Designing a nanobody against a MarR family regulator

The target is a DNA-binding MarR family transcriptional regulator from Actinomycetes: MSTESDGPAVNEAVRTLLLLMPRLVGRAKRLPVPPALQGLDLAPRHLALLAHLEYDGPTSINELAARLEVAPTTVSLMVSELSRPGVLQRTADPADRRRRIIAIAPAYAAPIGEWLSGSASAWECVMRGLDPAERATVITALHAYEAALEQAGDQHRNAQLR

The starting nanobody, numbered sequentially along its chain, is: EVQLVESGGGLVQPGGSLRLSCAASGFTFDYYVMAWFRQAPGKEREFVAESFNETNTLYGASVVGRFTMSRDDSKNTVYLQMNSLRAEDTAVYYCAAGIITDSVDDFDYWGQGTLVTVSS

Predicted structure:
Amino acid sequence: MSTESDGPAVNEAVRTLLLLMPRLVGRAKRLPVPPALQGLDLAPRHLALLAHLEYDGPTSINELAARLEVAPTTVSLMVSELSRPGVLQRTADPADRRRRIIAIAPAYAAPIGEWLSGSASAWECVMRGLDPAERATVITALHAYEAALEQAGDQHRNAQLR
Amino acid sequence: EVQLVESGGGLVQPGGSLRLSCAASGFTFDYYVMAWFRQAPGKEREFVAESFNETNTLYGASVVGRFTMSRDDSKNTVYLQMNSLRAEDTAVYYCAAGIITDSVDDFDYWGQGTLVTVSS
């Protein structure tokens, strides 16, 4: 920690974050898996889908695709992968019986909640130490980084089309 | 080439039972939602049942409690057990297959149908 400043310089912060982010992903992936889930070959992409279902409840393929920023066909394949072991179920949409929604199957609700709670507890511990303005700063910065990455990807694709 | 071939249709008395089968080929069966639809003369096609996987099945309101759909992924086959049949169950029954979507009517492949007639 520098003794000369109230916080890191921009270049120091960038270096720290670039080195930290792959390590954070690795640590989250190594969180303990509950026994009920250990026989399943769940991949990191399934975690994101399951997290959305856990926190937002039953939802549609198209809404999951929008939330995960992937094609609907990609979501359909992930849902199929989770449906074969019985982790997900498909039900009628209460608002429109001609529509279908995807939910976590009742038998897997508790194990999936437990699996996700490790990351949720870690974030809760961190966020309790921050005030509301500091929480907003962290969240705003992460969203801004996500937008900047998307813009860089768009510029690359546009250069290839020219 | 995808093929869905229904069988087991026929004439049955009210209150009777009938079992339909649909043999599928030409696609990776366990990635597909399988469904049964029916169409009575002069009416729109009606959703009967769909099987998301071997343990998750949805039914149309008009058949719930009387019909049971099952699938056997090892045999690429789905079944429809129809019990307590009524005259209004008379229709051509179609097997359908599709990659999962949000819609009840968005199926990629359809069989030719098998006729079920319920009459006294």
């Amino acid at each position: 920690m520098s003794t000369e400043s109230d916080g890191p310089a921009v270049n120091e912060a960038v270096r720290t974050l670039l080195l930290l982010m792959p390590r954070l992903v690795g640590r989250a992936k190594r969180l303990p898996v509950p026994p009920a889930l250990q026989g399943l070959d769940l991949a990191p992409r399934h975690l994101a889908l399951l997290a959305h279902l856990e926190y937002d409840g039953p939802t549609s393929i198209n809404e999951l695709a929008a939330r995960l920023e992937v094609a609907p066909t990609t979501v359909s394949l992930m849902v199929s992968e989770l449906s074969r072991p019985g982790v997900l179920q498909r039900t009628a949409d209460p608002a429109d019986r001609r529509r279908r929604i995807i939910a976590i199957a009742p038998a897997y609700a508790a194990p999936i909640g437990e699996w996700l709670s490790g990351s949720a507890s870690a974030w809760e511990c961190v966020m309790r130490g921050l005030d509301p303005a500091e929480r907003a700063t962290v969240i705003t910065a992460l969203h801004a980084y996500e937008a900047a990455l998307e813009q860089a990807g768009d510029q690359h694709r546009n250069a290839q089309l020219r | 080439e995808v093929q869905l071939v229904e069988s087991g249709g026929g004439l049955v008395q009210p209150g009777g039972s009938l079992r339909l089968s649909c043999a599928a080929s030409g696609f990776t069966f366990d990635y597909y939602v399988m469904a049964w639809f029916r169409q009575a003369p002069g009416k729109e096609r009606e959703f009967v049942a769909e099987s998301f996987n071997e343990t998750n099945t949805l039914y149309g309101a008009s058949v719930v409690g009387r019909f049971t759909m099952s699938r056997d992924d090892s045999k690429n086959t789905v079944y429809l057990q129809m019990n307590s049949l009524r005259a209004e169950d008379t229709a051509v029954y179609y097997c359908a297959a599709g990659i999962i979507t949000d819609s009840v009517d968005d199926f990629d492949y359809w069989g030719q149908g098998t006729l079920v007639t319920v009459s006294s």

All structures and binding effects described here are computed predictions, not measurements.

1. Problem: Weaker or stronger: the binder with F52Y and L58G in CDR2 and S103Q in CDR3? Solution: Much weaker, by prediction, with no reliable placement on the target. Originally, binder F52 rests against target V79, S83 and L88 through R90, and binder L58 against target T91 and R100, while binder S103 is peripheral. Glycine removes a packing side chain and tyrosine adds a polar hydroxyl, so either could contribute. The starting sequence remains the working design.

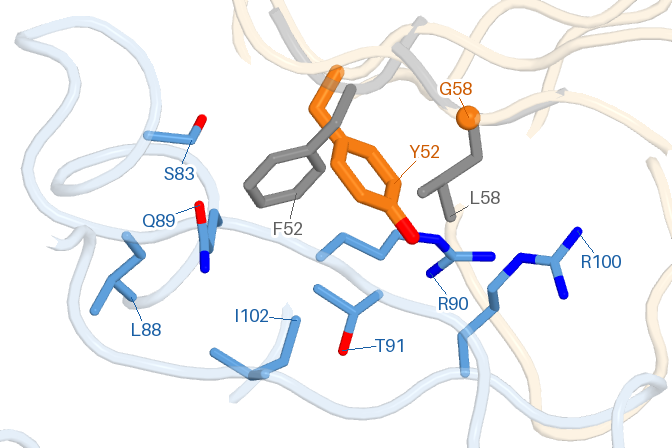
F52Y and L58G are overlaid on the earlier pose near target S83, R90 and R100, with old side chains gray, new ones orange and target residues blue. Dashes in these pictures mark polar contacts in a single prediction; the text counts only contacts that most of the models share.

2. Problem: Do D102Y and V104D, both in CDR3, weaken or strengthen the predicted grip? Solution: They weaken it greatly, leaving no dependable complex. Binder D102 normally hydrogen-bonds to the backbone of target I61 and N62, where a helix begins, a setting that suits a small carboxylate. Tyrosine probably cannot copy this, and binder V104's nonpolar contact with target R98 and R100 may be missed too. Neither substitution is kept.

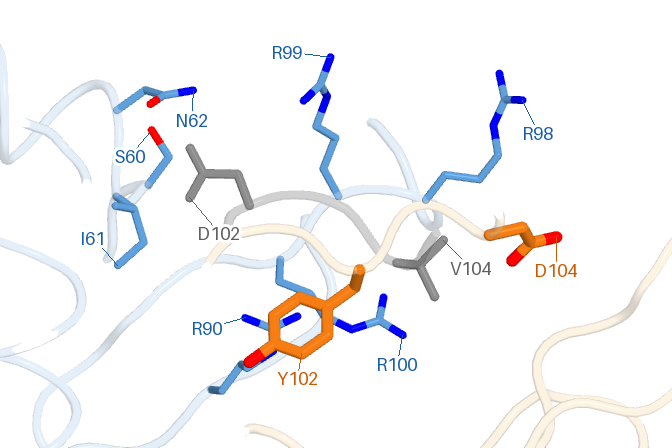
D102Y and V104D are overlaid near target I61, N62, R98 and R100.

3. Problem: Does the mutant with Y31D in CDR1 and N53D in CDR2 improve modelled binding? Solution: No, it is about the same. Binder position 31 trades its hydrogen bond with target R84 for contact with target L77, and binder D53 still hydrogen-bonds to target S83. Gains by CDR3 around target P72, T73 and S76 may offset losses at target Q89 and R90. The working design stands.

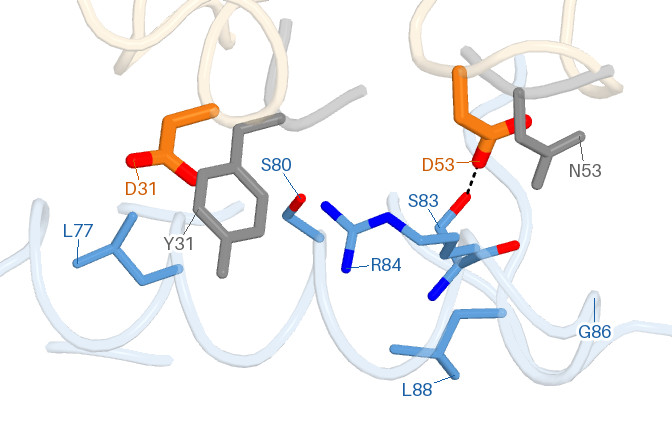
Y31D and N53D appear with target L77, S83 and R84.

4. Problem: How do F52Y in CDR2 and I100L in CDR3 affect predicted recognition of the target? Solution: Recognition suffers. Binder Y52 gains hydrogen bonds to target S80 but gives up the phenylalanine's packing on target V79 and L88 through R90. Binder L100 keeps its backbone bond to target S76 and reaches target I61. The new polar contacts may not repay the lost packing, and both substitutions are dropped.

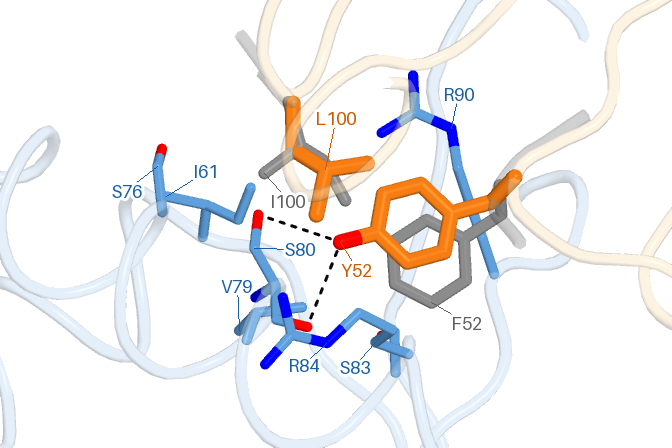
F52Y and I100L appear with target I61, S76, V79 and S80.

5. Problem: Stronger or weaker in the model: E50L and F52I in CDR2, with I100W in CDR3? Solution: Far weaker, and no convincing arrangement emerges. Binder E50 forms salt bridges with target R90 and R100, which leucine cannot make. Tryptophan may also crowd the space binder I100 fills beside target S76 and V79, and the part played by F52I cannot be separated. The mutant is discarded.

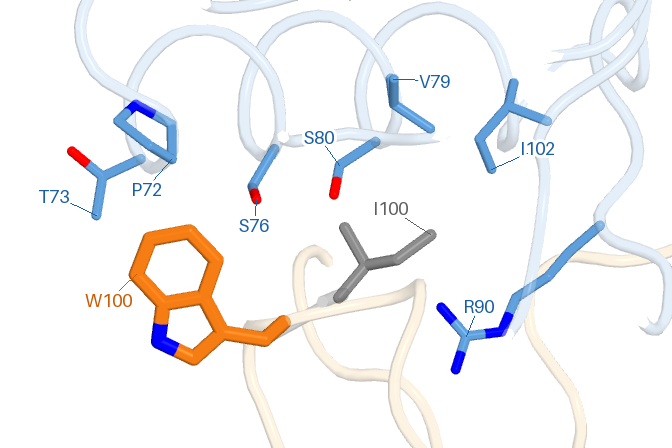
I100W is overlaid near target S76, V79 and R90.

6. Problem: Is the grip expected to tighten or loosen with F52I, L58K and I100L? Solution: It loosens sharply, with no trustworthy binding position. Two substitutions reshape nonpolar binder side chains beside target V79 and R90. The third puts a positive lysine where binder L58 touches target R100, so repulsion is a plausible but unisolated cause. Nothing carries forward.

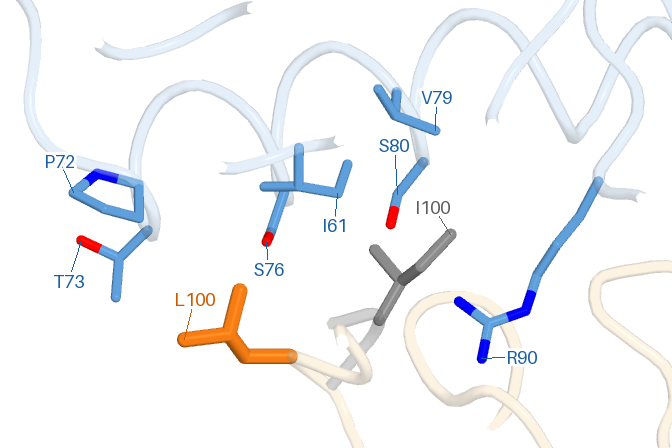
I100L is overlaid near target I61, S76 and V79.

7. Problem: Are D30R and Y31Q, both in CDR1, a predicted improvement? Solution: Yes. Binder D30 had a salt bridge and Y31 a hydrogen bond with target R84, whereas binder R30 has no stable partner and Q31 only grazes target S76. Elsewhere, binder F52 gains target I61 and S80, and binder I99 gains target T73, while CDR2 leaves target Q89. A shifted fit may help, though the contacts offer no clear explanation. This becomes the working design.

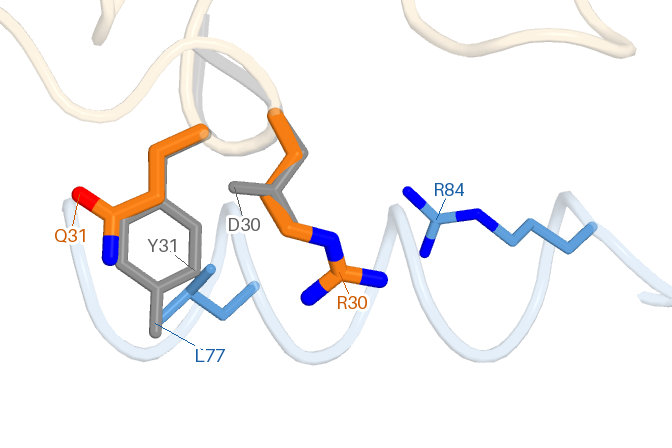
D30R and Y31Q appear near target L77 and R84, with the old binder overlaid on the new pose.

8. Problem: What do I100V and V104I, both in CDR3, do to modelled recognition? Solution: Recognition improves. The smaller binder V100 still touches target I61, P72 and T73, and the larger binder I104 keeps the packing and backbone pairing with target R98. Both remain branched and nonpolar, so a subtly better fit is possible, but the contacts do not show why. Both substitutions join the working design.

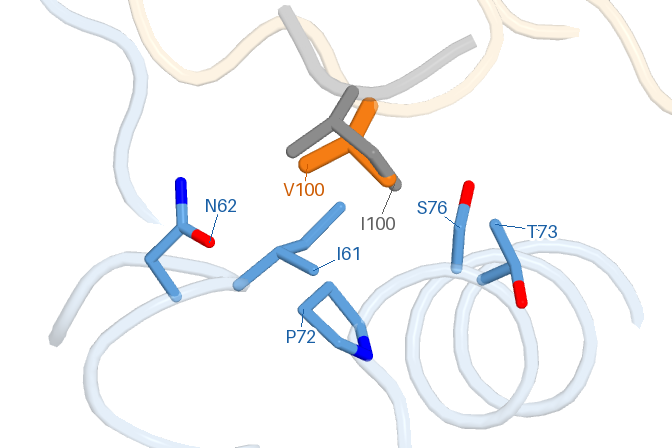
I100V appears with target I61, P72 and T73.

9. Problem: Weaker or stronger: the binder with N56L in CDR2 and S103Y in CDR3? Solution: Predicted to be much weaker, without a credible docking. Binder N56 hydrogen-bonds to the backbone of target R90, which leucine's side chain cannot do. Binder S103 only brushes target R98 and R99, and a bulky ring may disturb that loop. Neither is retained.

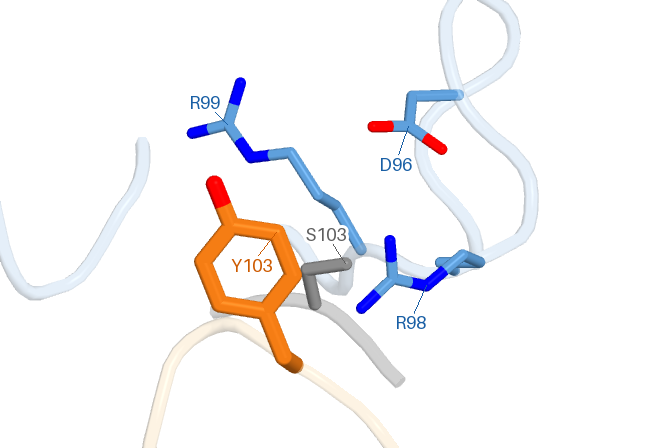
S103Y appears with target D96, R98 and R99.

10. Problem: Do the CDR2 substitutions F52S, N56H and L58H strengthen or weaken the computed grip? Solution: They weaken it severely, and the placement becomes uncertain. Serine offers little to replace binder F52's packing on target V79, S80, S83 and R90. The histidines may also fit poorly where binder N56 and L58 meet the target strand at R90 and T91. The working design is unchanged.

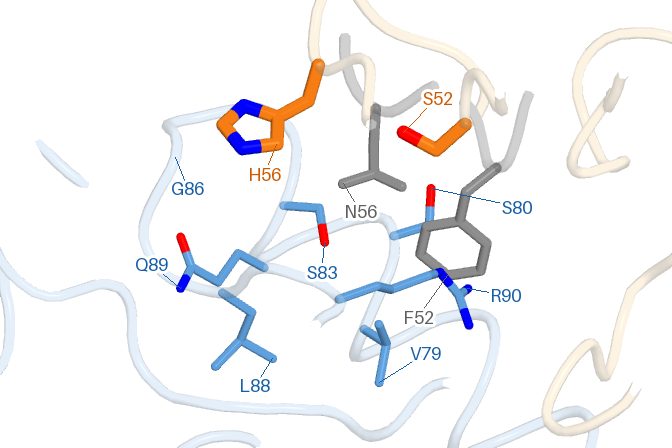
F52S and N56H appear with target V79, S83 and R90.

11. Problem: Does combining F52I and N53V in CDR2 with I99L in CDR3 improve predicted binding? Solution: Yes. Binder I52 keeps only target R90 among the phenylalanine's partners, but binder V53 exchanges a hydrogen bond to target S83 for packing on S83 and R84. Binder L99 adds packing on target S76, binder V33 reaches target R90, and binder R30's backbone bonds to target S80. Aliphatic side chains may seat better together along this helix. All three enter the working design.

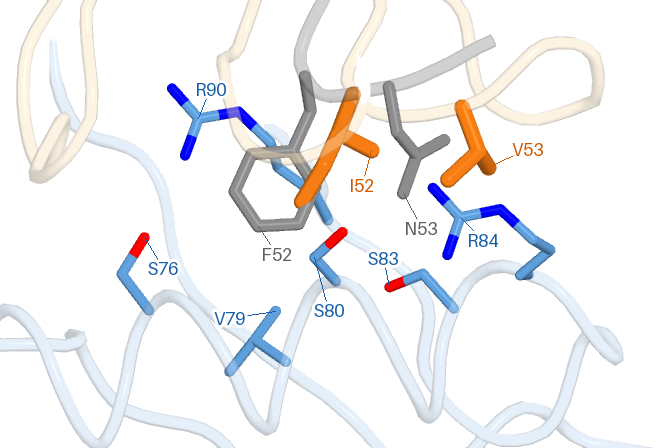
F52I and N53V appear with target V79, S83, R84 and R90.

12. Problem: How is recognition expected to respond to E50S and N56Y in CDR2 plus D102Q in CDR3? Solution: It suffers badly, and no reliable complex forms in the model. Binder E50's salt bridges need a charge that serine lacks, and glutamine is longer than binder D102 and neutral beside target S60 through N62. Binder N56's bond to target R90 is also at risk. All three are dropped.

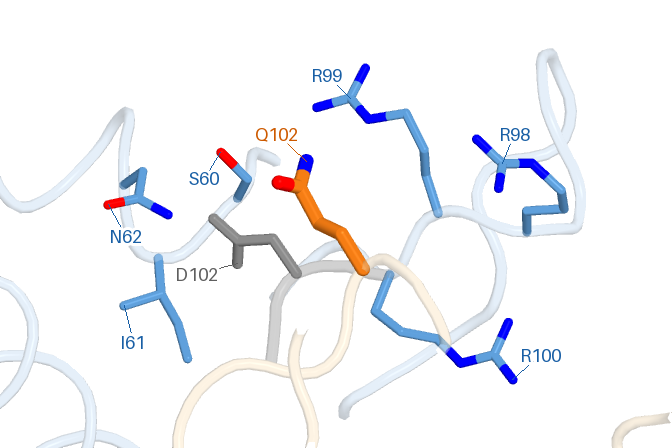
D102Q is overlaid near target S60, I61 and N62.

13. Problem: Stronger or weaker, by prediction: I52F, V53D and S103N? Solution: Weaker. Binder F52 regains target V79 and S83, but binder D53 replaces packing on target S83 and R84 with a hydrogen bond to S83, and binder N103 stays peripheral. Binder R30's backbone bonds and V33's contact with target R90 disappear, suggesting that the smaller nonpolar pair lets CDR1 approach more closely. The working design stays.

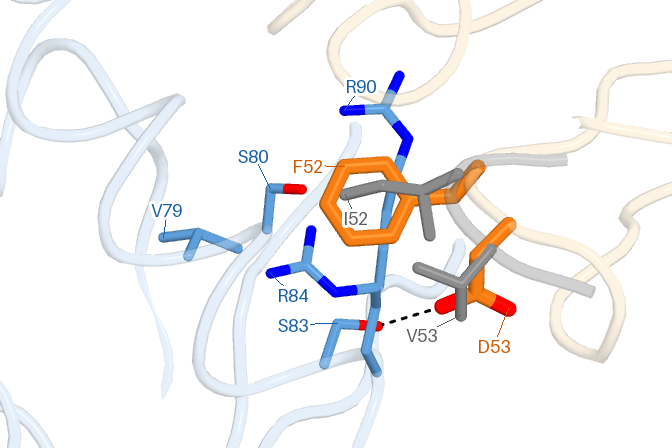
I52F and V53D appear with target V79, S83 and R84.

14. Problem: Do V53I and D102T loosen or tighten the modelled grip? Solution: They loosen it greatly, leaving the binding position in doubt. Isoleucine only modestly enlarges binder V53 against target S83 and R84. Threonine removes the carboxylate that hydrogen-bonds around target S60 through N62, making it the likelier culprit, though it is not tested alone. Neither is kept.

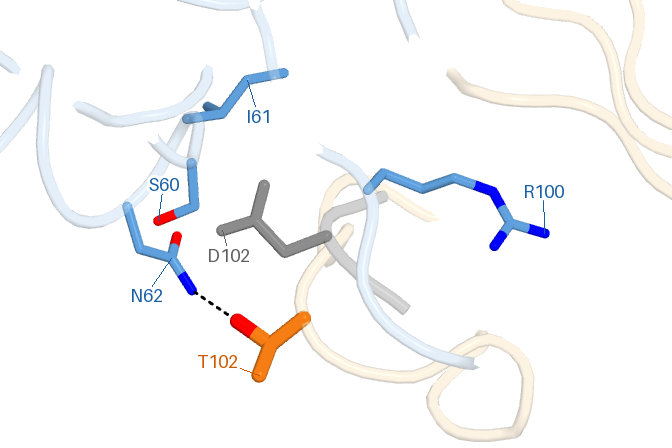
D102T appears with target S60, I61 and N62.

15. Problem: Is the mutant with L58Q, D102Y and I104V a predicted improvement? Solution: No, a large regression, with no dependable fit. Valine at binder position 104, beside target R98, was tolerated earlier. Suspicion therefore falls on losing binder D102's hydrogen bonds, or on making binder position 58 polar against target T91 and R100. The mutant is set aside.

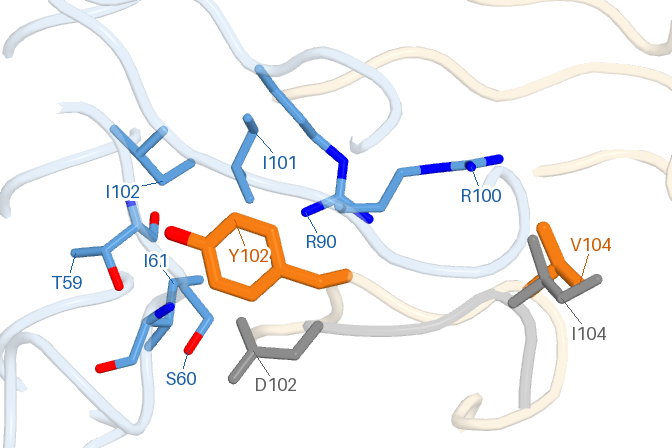
D102Y and I104V are overlaid near target S60, I61 and R100.

16. Problem: What effect do E50P and S103Y have on computed recognition? Solution: Recognition suffers greatly. Binder Y103 packs against target R98 and R99, which serine merely skimmed, but binder P50 makes no lasting contact. The salt bridges to target R90 and R100 vanish, as do binder V33's packing and N56's hydrogen bond at target R90. Added packing apparently cannot compensate, and both are discarded.

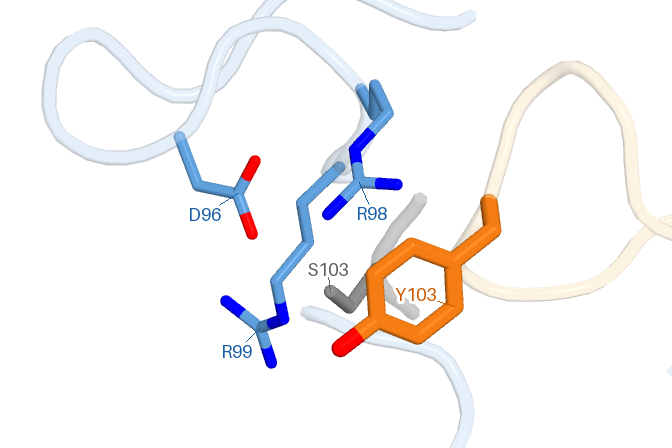
S103Y appears with target D96, R98 and R99.

17. Problem: Weaker or stronger: the binder with V33L in CDR1, E50K in CDR2 and L99P in CDR3? Solution: Far weaker in the prediction, with no convincing placement. Lysine reverses the charge facing target R90 and R100, probably turning attraction into repulsion. Leucine may crowd target R90, and proline may distort the binder backbone that bonds to target S76. None carries forward.

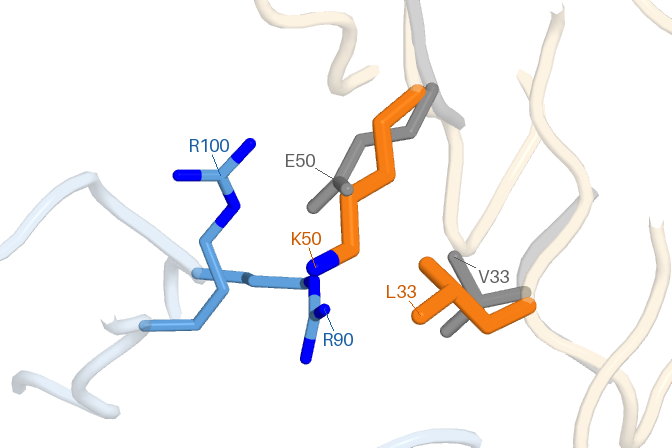
E50K and V33L are overlaid near target R90 and R100.

18. Problem: Do D102T and D105E, both in CDR3, strengthen or weaken the expected grip? Solution: They weaken it markedly, and the complex cannot be placed reliably. Glutamate preserves the charge behind binder D105's salt bridge with target R98, though it reaches farther. Threonine again removes the carboxylate facing target N62, the more plausible cause. The working design is retained.

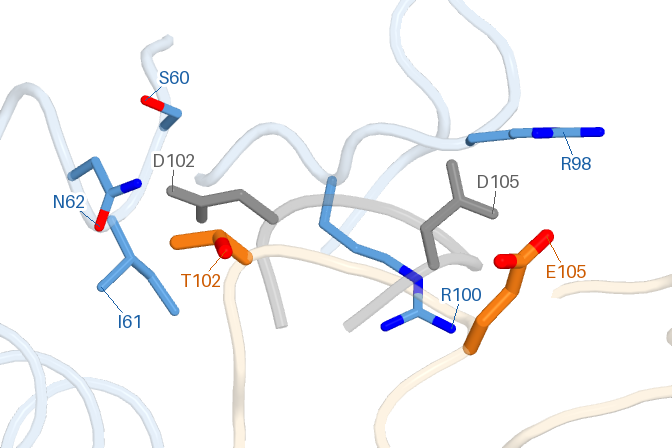
D102T and D105E appear with target S60, N62 and R98.

The best design is mutant 11, which carries D30R, Y31Q, F52I, N53V, I99L, I100V and V104I and is predicted to bind far better than the start: EVQLVESGGGLVQPGGSLRLSCAASGFTFRQYVMAWFRQAPGKEREFVAESIVETNTLYGASVVGRFTMSRDDSKNTVYLQMNSLRAEDTAVYYCAAGLVTDSIDDFDYWGQGTLVTVSS

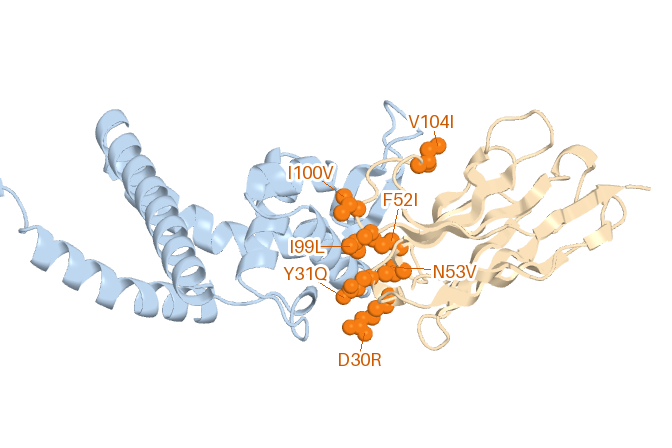
The final complex shows the target in pale blue, the binder in pale orange and side chains that differ from the start as orange spheres.

The predictions favor acidic side chains at two binder positions: E50, between target R90 and R100, and D102, against target S60 through N62. Every mutant replacing either fares far worse, although each carries other substitutions too. In the final model, binder D105 and framework D73 also pair with target R98 and R84.

Around these anchors, the predictions favor moderately sized aliphatic side chains: binder V33 and I52 on target R90, V53 on target S83 and R84, and L58 on target T91 and R100. In CDR3, binder L99 and V100 cover the target helix from P72 to S76, and binder I104 lies against target R98. Polar binder N56 and T101 hydrogen-bond to target R90, while CDR1 positions 30 and 31 tolerate very different side chains.

The computed results argue against neutralizing or lengthening the acids at binder positions 50 and 102, placing lysine opposite target R90 or R100, or replacing binder N56 and L58. Extra hydrogen bonds or bulk alone do not guarantee better predicted binding.